# Nanobody design against ribosomal protein eL22

The target is large ribosomal subunit protein eL22 from Sar.

Target sequence: MGKQTVFKKGGKTQKKIALKYTINCKLPIEDNVIVLNDFENFLKQRIKVDGKAGNLGSSVTVSKDSQSVVVQSSIPFSKRYLKYLSKKYLKKQELKEYLRVVATGKNNYELRYFNIQNDEAAE

Starting nanobody, numbered sequentially along the chain: QVQLQESGGGLVQAGGSLRLSCAASGSISSFMIMGWYRQAPGKQRELVAHSLIGGLTFYADSVKGRFTISRDNAKNTVYLQMNSLKPEDTAVYYCNAKGWDDYGERVDYWGQGTQVTVSS

Backbone model:
């Protein structure tokens, strides 16, 4: 959900929305399993604004830093919606059995491998 | 303690075929990712193909349709069938294996490389 500040002006309540989420993709990028630009473009095309995908306008920005995708929003945009879309990307890439979307902080996700060798070892 | 040994390189005429093999020896039973990179003189090392433990494969665009990666998890061995070889495929081919050790630490092993030379 991100931080939201409420201001009172002239007896009316106004909300300013400034949300910033990151998805760290370091390991799958370094392993050549994911192309960061492809993931960025997927999100640009799939995020819906006013019920329509493919045109973010000025309300939502999807960008990259060196190993993360960054999503910024001036409209309501839940962290869980970003997780949902990220899981859709992993499914499209046939990676859902290998990678999971893990919350690593209030506004942060990371793409982590299932540790298959350790997870398959019998306890 | 894990060693990767490539084999199958050599000299071949354009249009020909080679099959590379890479066997991993040591205590690790499986790797998440096994595959092949190559490096031509004066160029950066680039991914050729790799295979994830569950069978998902990835190929560089320059080799799609000509190269086939396969993997025998029981033998910890990865293969690269290279068909329709071109002079631009000339490079040292390196086996690579990535995974996790018993302590959960990431491991990333490389072979010493095998030369592939494609003559025109």
């Amino acid at each position: 959900m991100g931080k939201q500040t409420v201001f009172k002006k002239g007896g009316k309540t106004q909300k300013k929305i400034a949300l910033k989420y990151t998805i760290n993709c370091k390991l799958p990028i370094e392993d050549n399993v994911i192309v960061l630009n492809d993931f960025e473009n997927f999100l640009k095309q799939r995020i819906k604004v006013d019920g329509k995908a493919g045109n973010l306008g000025s309300s939502v920005t999807v960008s990259k830093d060196s190993q993360s995708v960054v999503v910024q929003s001036s409209i309501p945009f839940s962290k869980r919606y970003l997780k949902y879309l990220s899981k859709k990307y992993l499914k499209k890439q046939e990676l859902k059995e290998y990678l999971r979307v893990v919350a690593t902080g209030k506004n942060n996700y990371e793409l982590r491998y299932f540790n298959i060798q350790n997870d398959e070892a019998a306890e | 303690q894990v060693q990767l040994q490539e084999s199958g390189g050599g000299l071949v005429q354009a249009g020909g075929s080679l099959r590379l093999s890479c066997a991993a020896s040591g205590s690790i039973s499986s790797f998440m990712i096994m595959g092949w990179y190559r490096q031509a003189p004066g160029k950066q090392r680039e991914l050729v193909a790799h295979s994830l433990i569950g069978g998902l494969t990835f190929y560089a665009d320059s080799v799609k349709g000509r190269f086939t990666i396969s993997r025998d998890n029981a033998k910890n061995t990865v293969y690269l069938q290279m068909n329709s070889l071109k002079p631009e495929d000339t490079a040292v081919y390196y086996c690579n294996a990535k995974g996790w050790d018993d302590y959960g630490e990431r491991v990333d092993y490389w072979g010493q490389g095998t030369q592939v030379t494609v003559s025109s």

All structures and binding outcomes here are computational predictions, and none has been measured.

## 1. S29P/G104T

S29P/G104T is disfavored by the calculation relative to the starting design, which remains the template (the best design so far). Binder S29 in CDR1 originally grazes target Q117, and G104 in CDR3 grazes target N115 and N118. Neither replacement keeps a consistent contact. Binder W100 picks up target F114, but framework Y37 loses its hydrogen bond to target N32. Both substitutions restrict backbone freedom, which may unsettle the loops, though their effects cannot be separated.

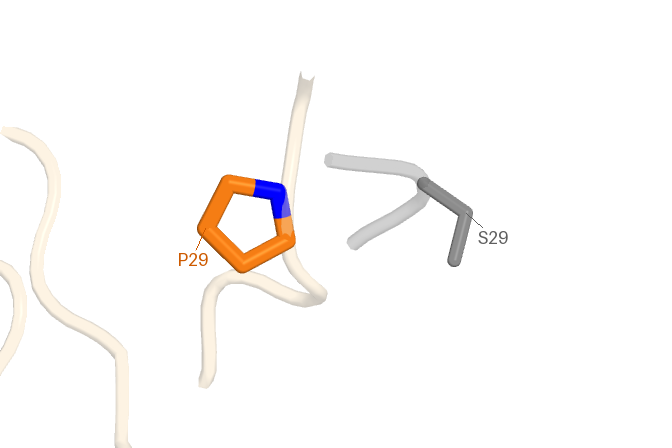
S29P, with the old binder laid onto the new pose and no target residue near enough to draw; close-ups show old side chains in gray, new ones in orange and target residues in blue. Dashes in these pictures mark polar contacts in a single prediction; a bond that most other predictions lack is treated as absent in the text.

## 2. G54Y/D102S

Computed binding goes up with G54Y/D102S. Binder G54 in CDR2 offers only a backbone hydrogen bond to target Y98. Tyrosine keeps that bond and lays its ring against target E97 and Y98, plausibly burying surface that glycine leaves open. Position 102 in CDR3 stays off the target as either residue.

Elsewhere, binder I33 reaches target Y113, binder H50 meets target D31, and binder K98 forms a salt bridge with D31, while the bond from binder Y37 to target N32 disappears. The ring is the more visible explanation, but the gain belongs to the pair, and both substitutions enter the template.

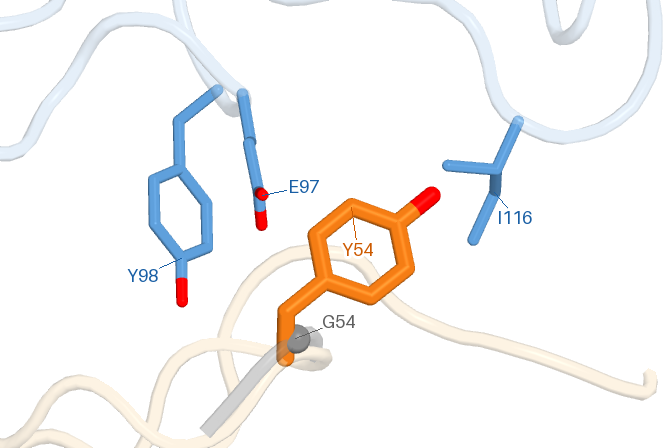
G54Y shown with target E97, Y98 and I116.

## 3. E105D

E105D leaves computed binding essentially unchanged, and the template is kept. This CDR3 position makes no lasting contact with the target before or after. Shortening the side chain while preserving its charge gives the interface little to respond to.

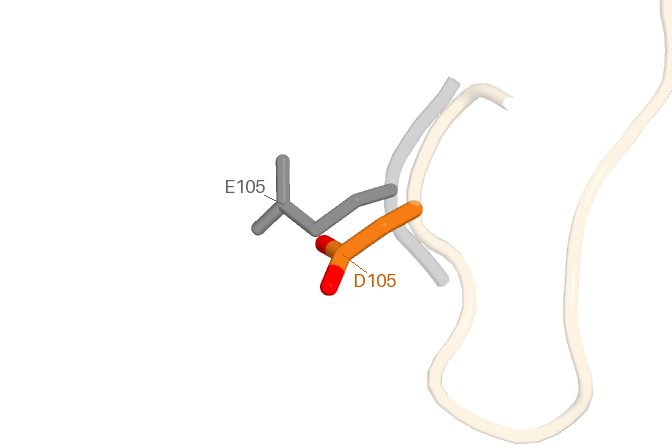
E105D, with no target residue close enough to be drawn.

## 4. S30M/F58L

S30M/F58L is inferior by the score and is dropped. Binder S30 in CDR1 brushes target I116 and Q117, whereas methionine holds no contact. In CDR2, F58 rests against target V33, but L58 lies against target E97, and the nanobody adopts a different pose. That new contact therefore reflects a rearranged complex, which either substitution could have caused.

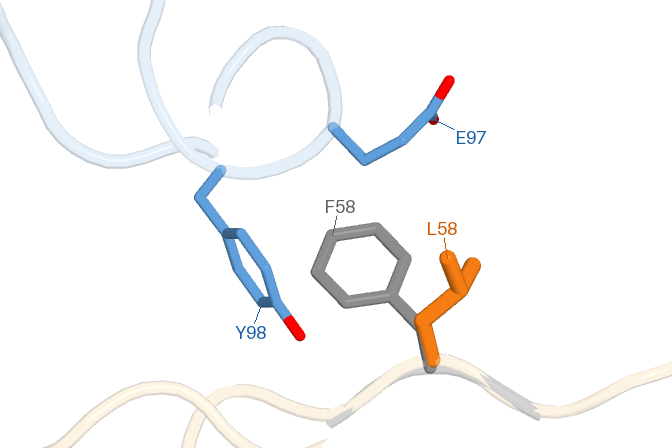
F58L with target E97 and Y98, the old binder laid onto the new pose.

## 5. I28V/S30Y

The calculation rates I28V/S30Y about level with the template, so neither substitution is kept. Binder position 28 stays clear of the target, and Y30 gives up the serine's faint contact with target I116 and Q117. Binder Y37 and H50 gain contacts with target N32, while those of binder I33, H50 and Y54 with target Y113, D31 and E97, respectively, are lost. This part of CDR1 appears peripheral enough to accept a large ring without benefiting from it.

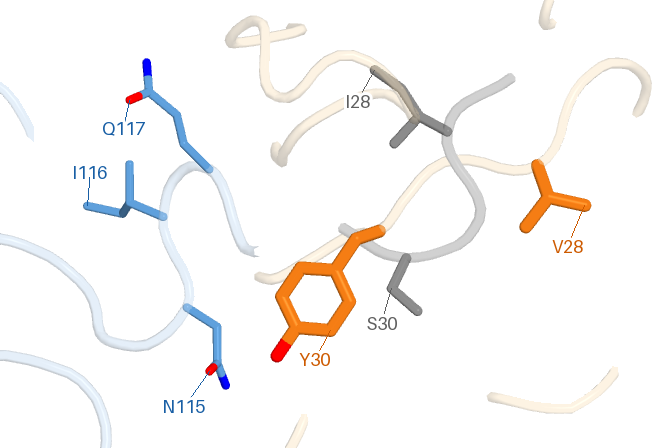
S30Y and I28V shown with target N115, I116 and Q117.

## 6. G55P/W100Y

With G55P/W100Y, computed binding goes down sharply, and the template stands. Binder G55 in CDR2 makes a backbone hydrogen bond to target Y98 that P55 does not. Proline lacks an amide hydrogen and cannot adopt many glycine conformations, so it may distort this turn.

In CDR3, W100 lies against target N115. In the shifted pose, Y100 instead touches target V33, I34 and V35 and hydrogen bonds to Q93 and the V33 backbone. Meanwhile, binder M32, I33 and L47 separate from target Y113, D31 and N32, respectively. The tyrosine's new contacts evidently do not make up for what the pair disrupts.

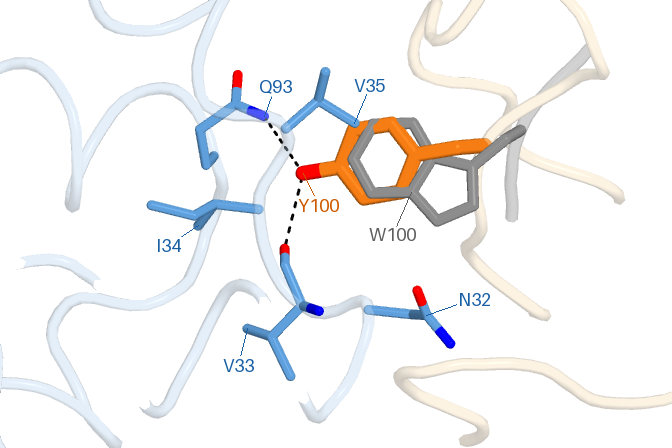
W100Y with target N32, V33, I34, V35 and Q93, the old binder laid onto the new pose.

## 7. K98R

K98R is strongly disfavored by the calculation and is not retained. Binder K98 in CDR3 both nestles against target D31 and forms a salt bridge with it. Arginine preserves the salt bridge but loses the close packing, and the pose shifts, with binder L52 now meeting target V33. Since the charge is the same, the likely problem is shape: the broad guanidinium group may not fit where lysine does.

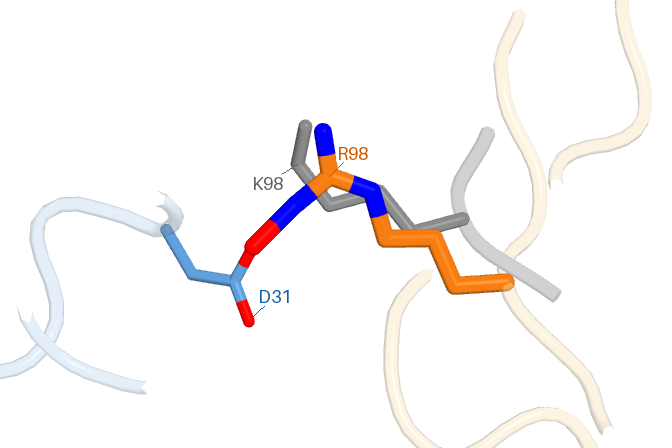
K98R shown with target D31.

## 8. F31Y/L52G

F31Y/L52G is far inferior by the score, leaving the template as it is. Beforehand, binder F31 in CDR1 only skims target I116, while L52 in CDR2 sits against target Y98. The mutant cannot be placed reliably on the target, so its contacts cannot be read. Removing leucine plausibly strips hydrophobic support from that aromatic ring and loosens CDR2, although this mutant does not isolate the effect.

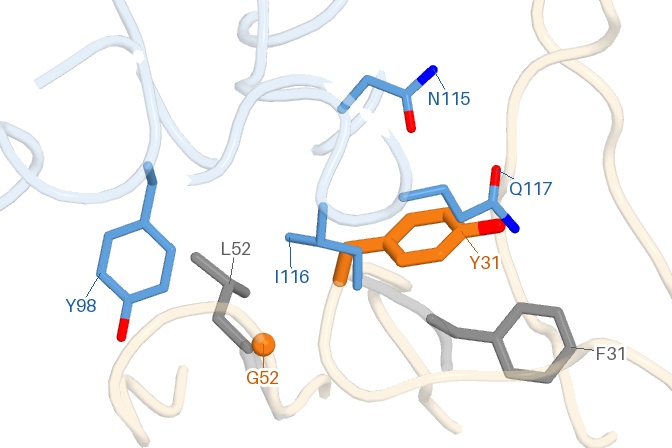
F31Y and L52G with target Y98, N115, I116 and Q117, the mutant laid onto the earlier design's pose.

## 9. R106T

R106T makes little difference to computed binding, and the template keeps its arginine. Binder R106 in CDR3 lies along target L27 and forms a salt bridge with target D31, whereas threonine only grazes target L27 and Y113. Binder K98 trades its packing against D31 for contact with Y113, and binder W100 gains target I116. These adjustments may compensate, and the salt bridge from position 106 appears dispensable.

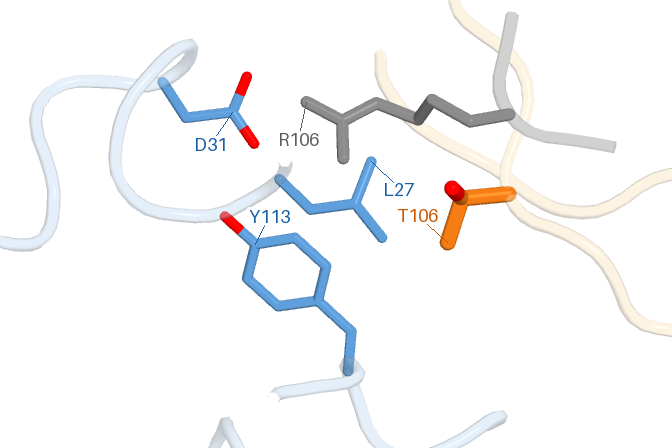
R106T shown with target L27, D31 and Y113.

## 10. F31Y/E105D

The calculation favors F31Y/E105D, which becomes the template. Binder Y31 loses the phenylalanine's marginal contact with target I116, and position 105 remains away from the target. Binder Y37 recovers its hydrogen bond to target N32. The contacts of binder I33 with target Y113 and binder H50 with target D31 go, as does the salt bridge from binder K98 to D31.

These contacts do not clearly explain the gain. E105D alone is neutral in mutant 3, which points to F31Y or the combination. The result also makes L52G the likelier cause of the drop in mutant 8.

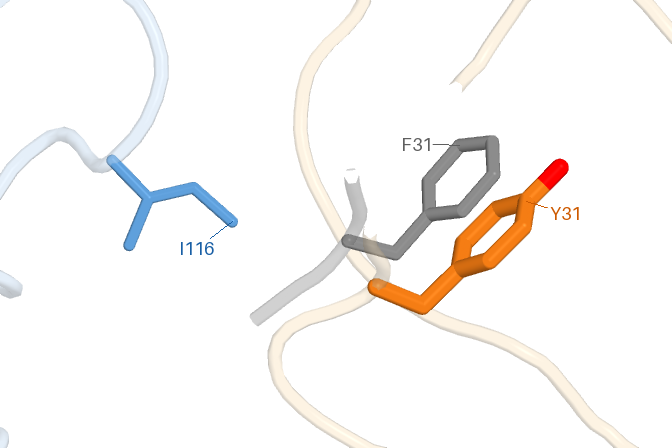
F31Y shown with target I116.

## 11. L52I/F58M

Computed binding goes down steeply for L52I/F58M, so the template is unchanged. Binder I52 still touches target Y98, as leucine does, but M58 loses the phenylalanine's contact with target V33. The pose shifts, and target Y98 loses both its contact with binder M32 and its backbone hydrogen bond with binder G55. The bond from binder Y37 to target N32 also breaks. Isoleucine branches closer to the backbone and might reposition CDR2, but the methionine could contribute too.

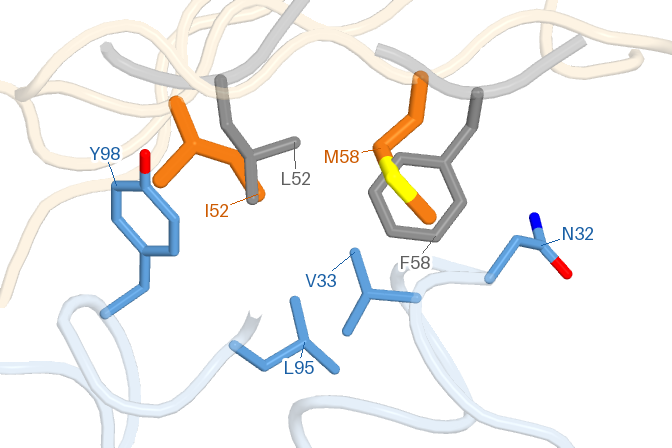
L52I and F58M shown with target N32, V33, L95 and Y98.

## 12. Y54D

Y54D is markedly inferior by the score and is set aside. Aspartate still touches target Y98, but the backbone hydrogen bonds to that residue from binder positions 54 and 55 both vanish. A short, charged side chain is probably a poor partner for the ring, and nearby target E97 may repel it. This single substitution shows that the residue at position 54 matters, consistent with tyrosine contributing to the gain in mutant 2.

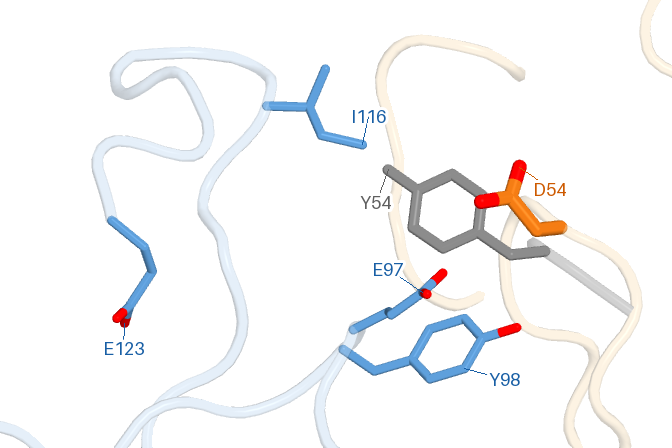
Y54D shown with target E97, Y98, I116 and E123.

## 13. G104K

The calculation shows no clear preference between G104K and the template, which keeps its glycine. Neither residue holds a contact with the target, although binder H50 gains one with target N32. The tolerance for a long, charged side chain suggests that this CDR3 position faces solvent and does not strictly require glycine.

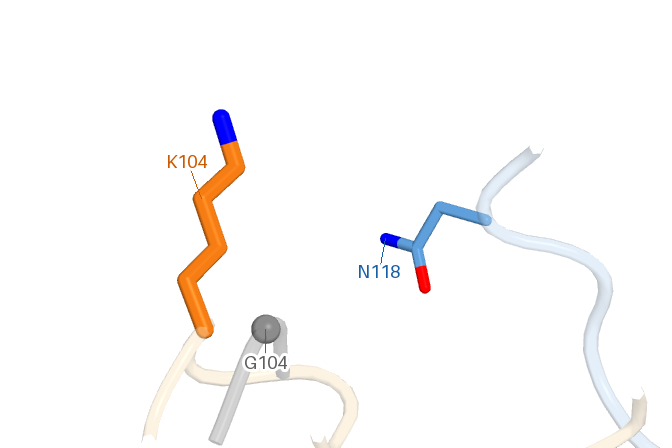
G104K shown with target N118.

## 14. D101A/G104S

D101A/G104S is heavily disfavored by the calculation and goes no further. Binder position 101 in CDR3 is off the target as either residue, while S104 newly brushes target K26, L27 and E110. The pose shifts, separating binder Y37 from target N32 and binder L56 from target L95. Because position 104 accepts lysine, suspicion falls on the loss of D101, which may help shape CDR3, but the contacts do not establish this.

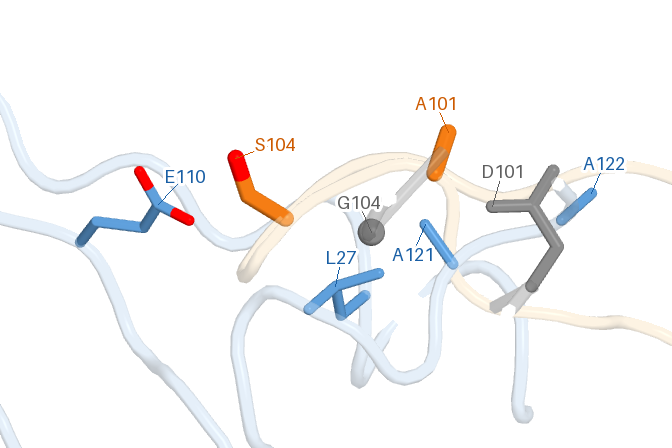
G104S and D101A with target L27, E110, A121 and A122, the old binder laid onto the new pose.

## 15. G55Y/R106I

For G55Y/R106I, computed binding goes down by a wide margin, and the template stays. Binder Y55 loses the glycine's backbone hydrogen bond to target Y98. Position 106 leaves target L27 and D31, and as isoleucine it lies against target Q93 and E94 in a shifted pose. Binder Y54 also loses its bond to target Y98, Y37 its bond to target N32, and L56 its contact with target L95. Together with mutant 6, this suggests that the CDR2 turn needs glycine at 55, though neither mutant tests that alone.

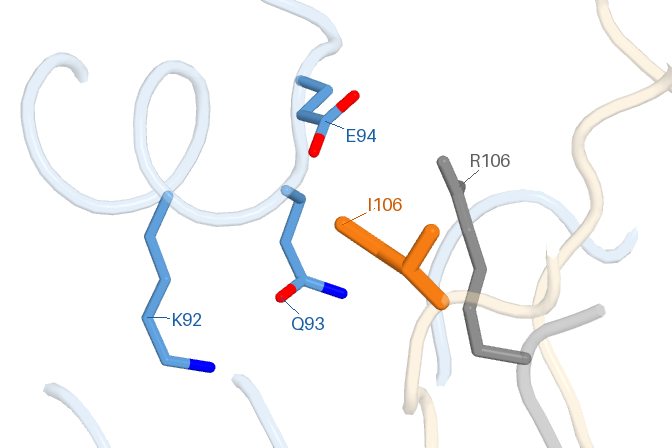
R106I with target K92, Q93 and E94, the old binder laid onto the new pose.

## 16. I33Q/R106I

I33Q/R106I proves much inferior by the score, and neither substitution is carried forward. In the template, binder I33 in CDR1 rests against target D31, and R106 engages target L27 and D31. No dependable binding arrangement emerges for the mutant. Since threonine is tolerated at 106, the missing salt bridge is unlikely to be the whole cause. Glutamine may fit poorly at 33, isoleucine may be unsuitable at 106, or altering both neighbors of target D31 may be too much.

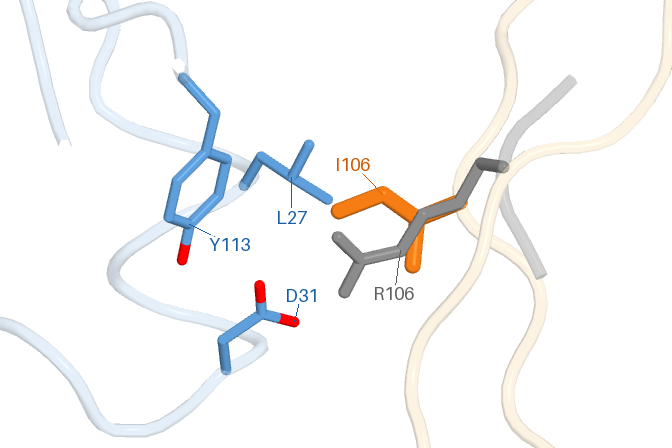
R106I with target L27, D31 and Y113, the mutant laid onto the earlier design's pose.

## 17. F58N

F58N is superior by the score and is adopted as the template. Binder F58 lies against target V33, whereas asparagine only lightly touches target N32. Binder L52 now takes over the contact with V33, and binder H50 settles against N32. A smaller, polar side chain may let these CDR2 neighbors approach the target more closely. The mutants carrying leucine or methionine at 58 fare worse, so simply removing the ring may not suffice, although each includes another substitution.

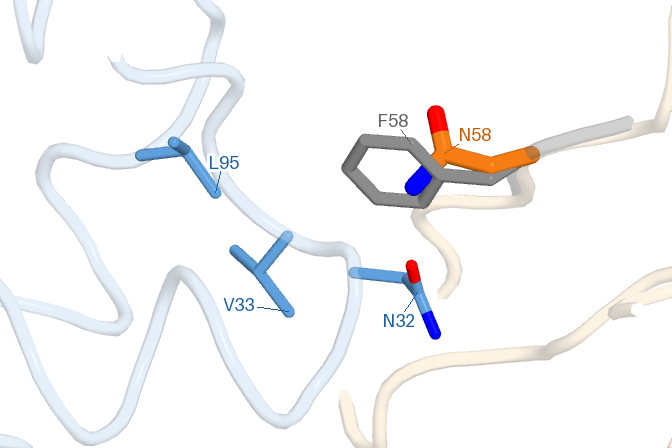
F58N shown with target N32, V33 and L95.

## Final design and what the target favors

Mutant 17 is the best design overall, carrying F31Y/G54Y/F58N/D102S/E105D. Its computed binding is far better than that of the starting nanobody, and its interface is predicted with confidence.

Final sequence: QVQLQESGGGLVQAGGSLRLSCAASGSISSYMIMGWYRQAPGKQRELVAHSLIYGLTNYADSVKGRFTISRDNAKNTVYLQMNSLKPEDTAVYYCNAKGWDSYGDRVDYWGQGTQVTVSS

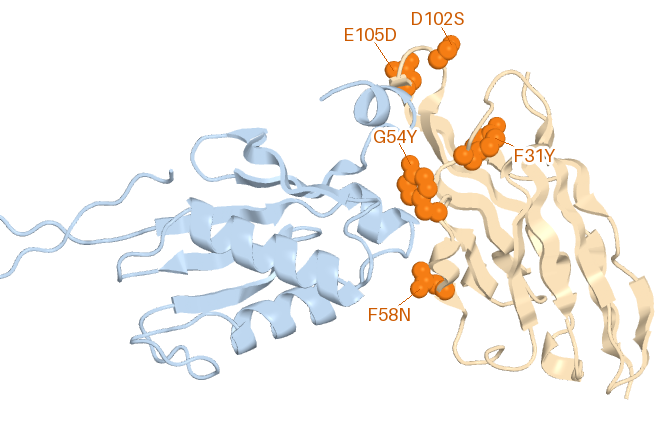
The final complex, with the target in pale blue, the binder in pale orange and side chains that differ from the start as orange spheres.

The predictions favor a binder that surrounds target Y98. Binder M32, L52, Y54 and L56 provide hydrophobic or aromatic surfaces for it, and the backbone of positions 54 to 56 hydrogen bonds to it. L56 also covers target E94 and L95, while binder M32, I53 and W100 cover the patch formed by target Y113 and I116. The calculation prefers tyrosine at 54, and the paired substitutions argue for keeping leucine at 52 and glycine at 55.

At the target's D31 to V33 segment, fit appears to matter more than added salt bridges. Binder I33 and K98 sit against D31, with lysine clearly preferred to arginine. Binder Y37, L47 and H50 meet target N32, and the small, polar N58 is favored beside them. Binder R106 pairs with D31 but can give way to threonine.

Peripheral binder positions 28, 30, 104 and 105 accept some substitutions without predicted benefit. The predictions favor avoiding aspartate at 54, arginine at 98, and changes that displace the CDR2 turn from target Y98, even when the shifted pose offers new contacts.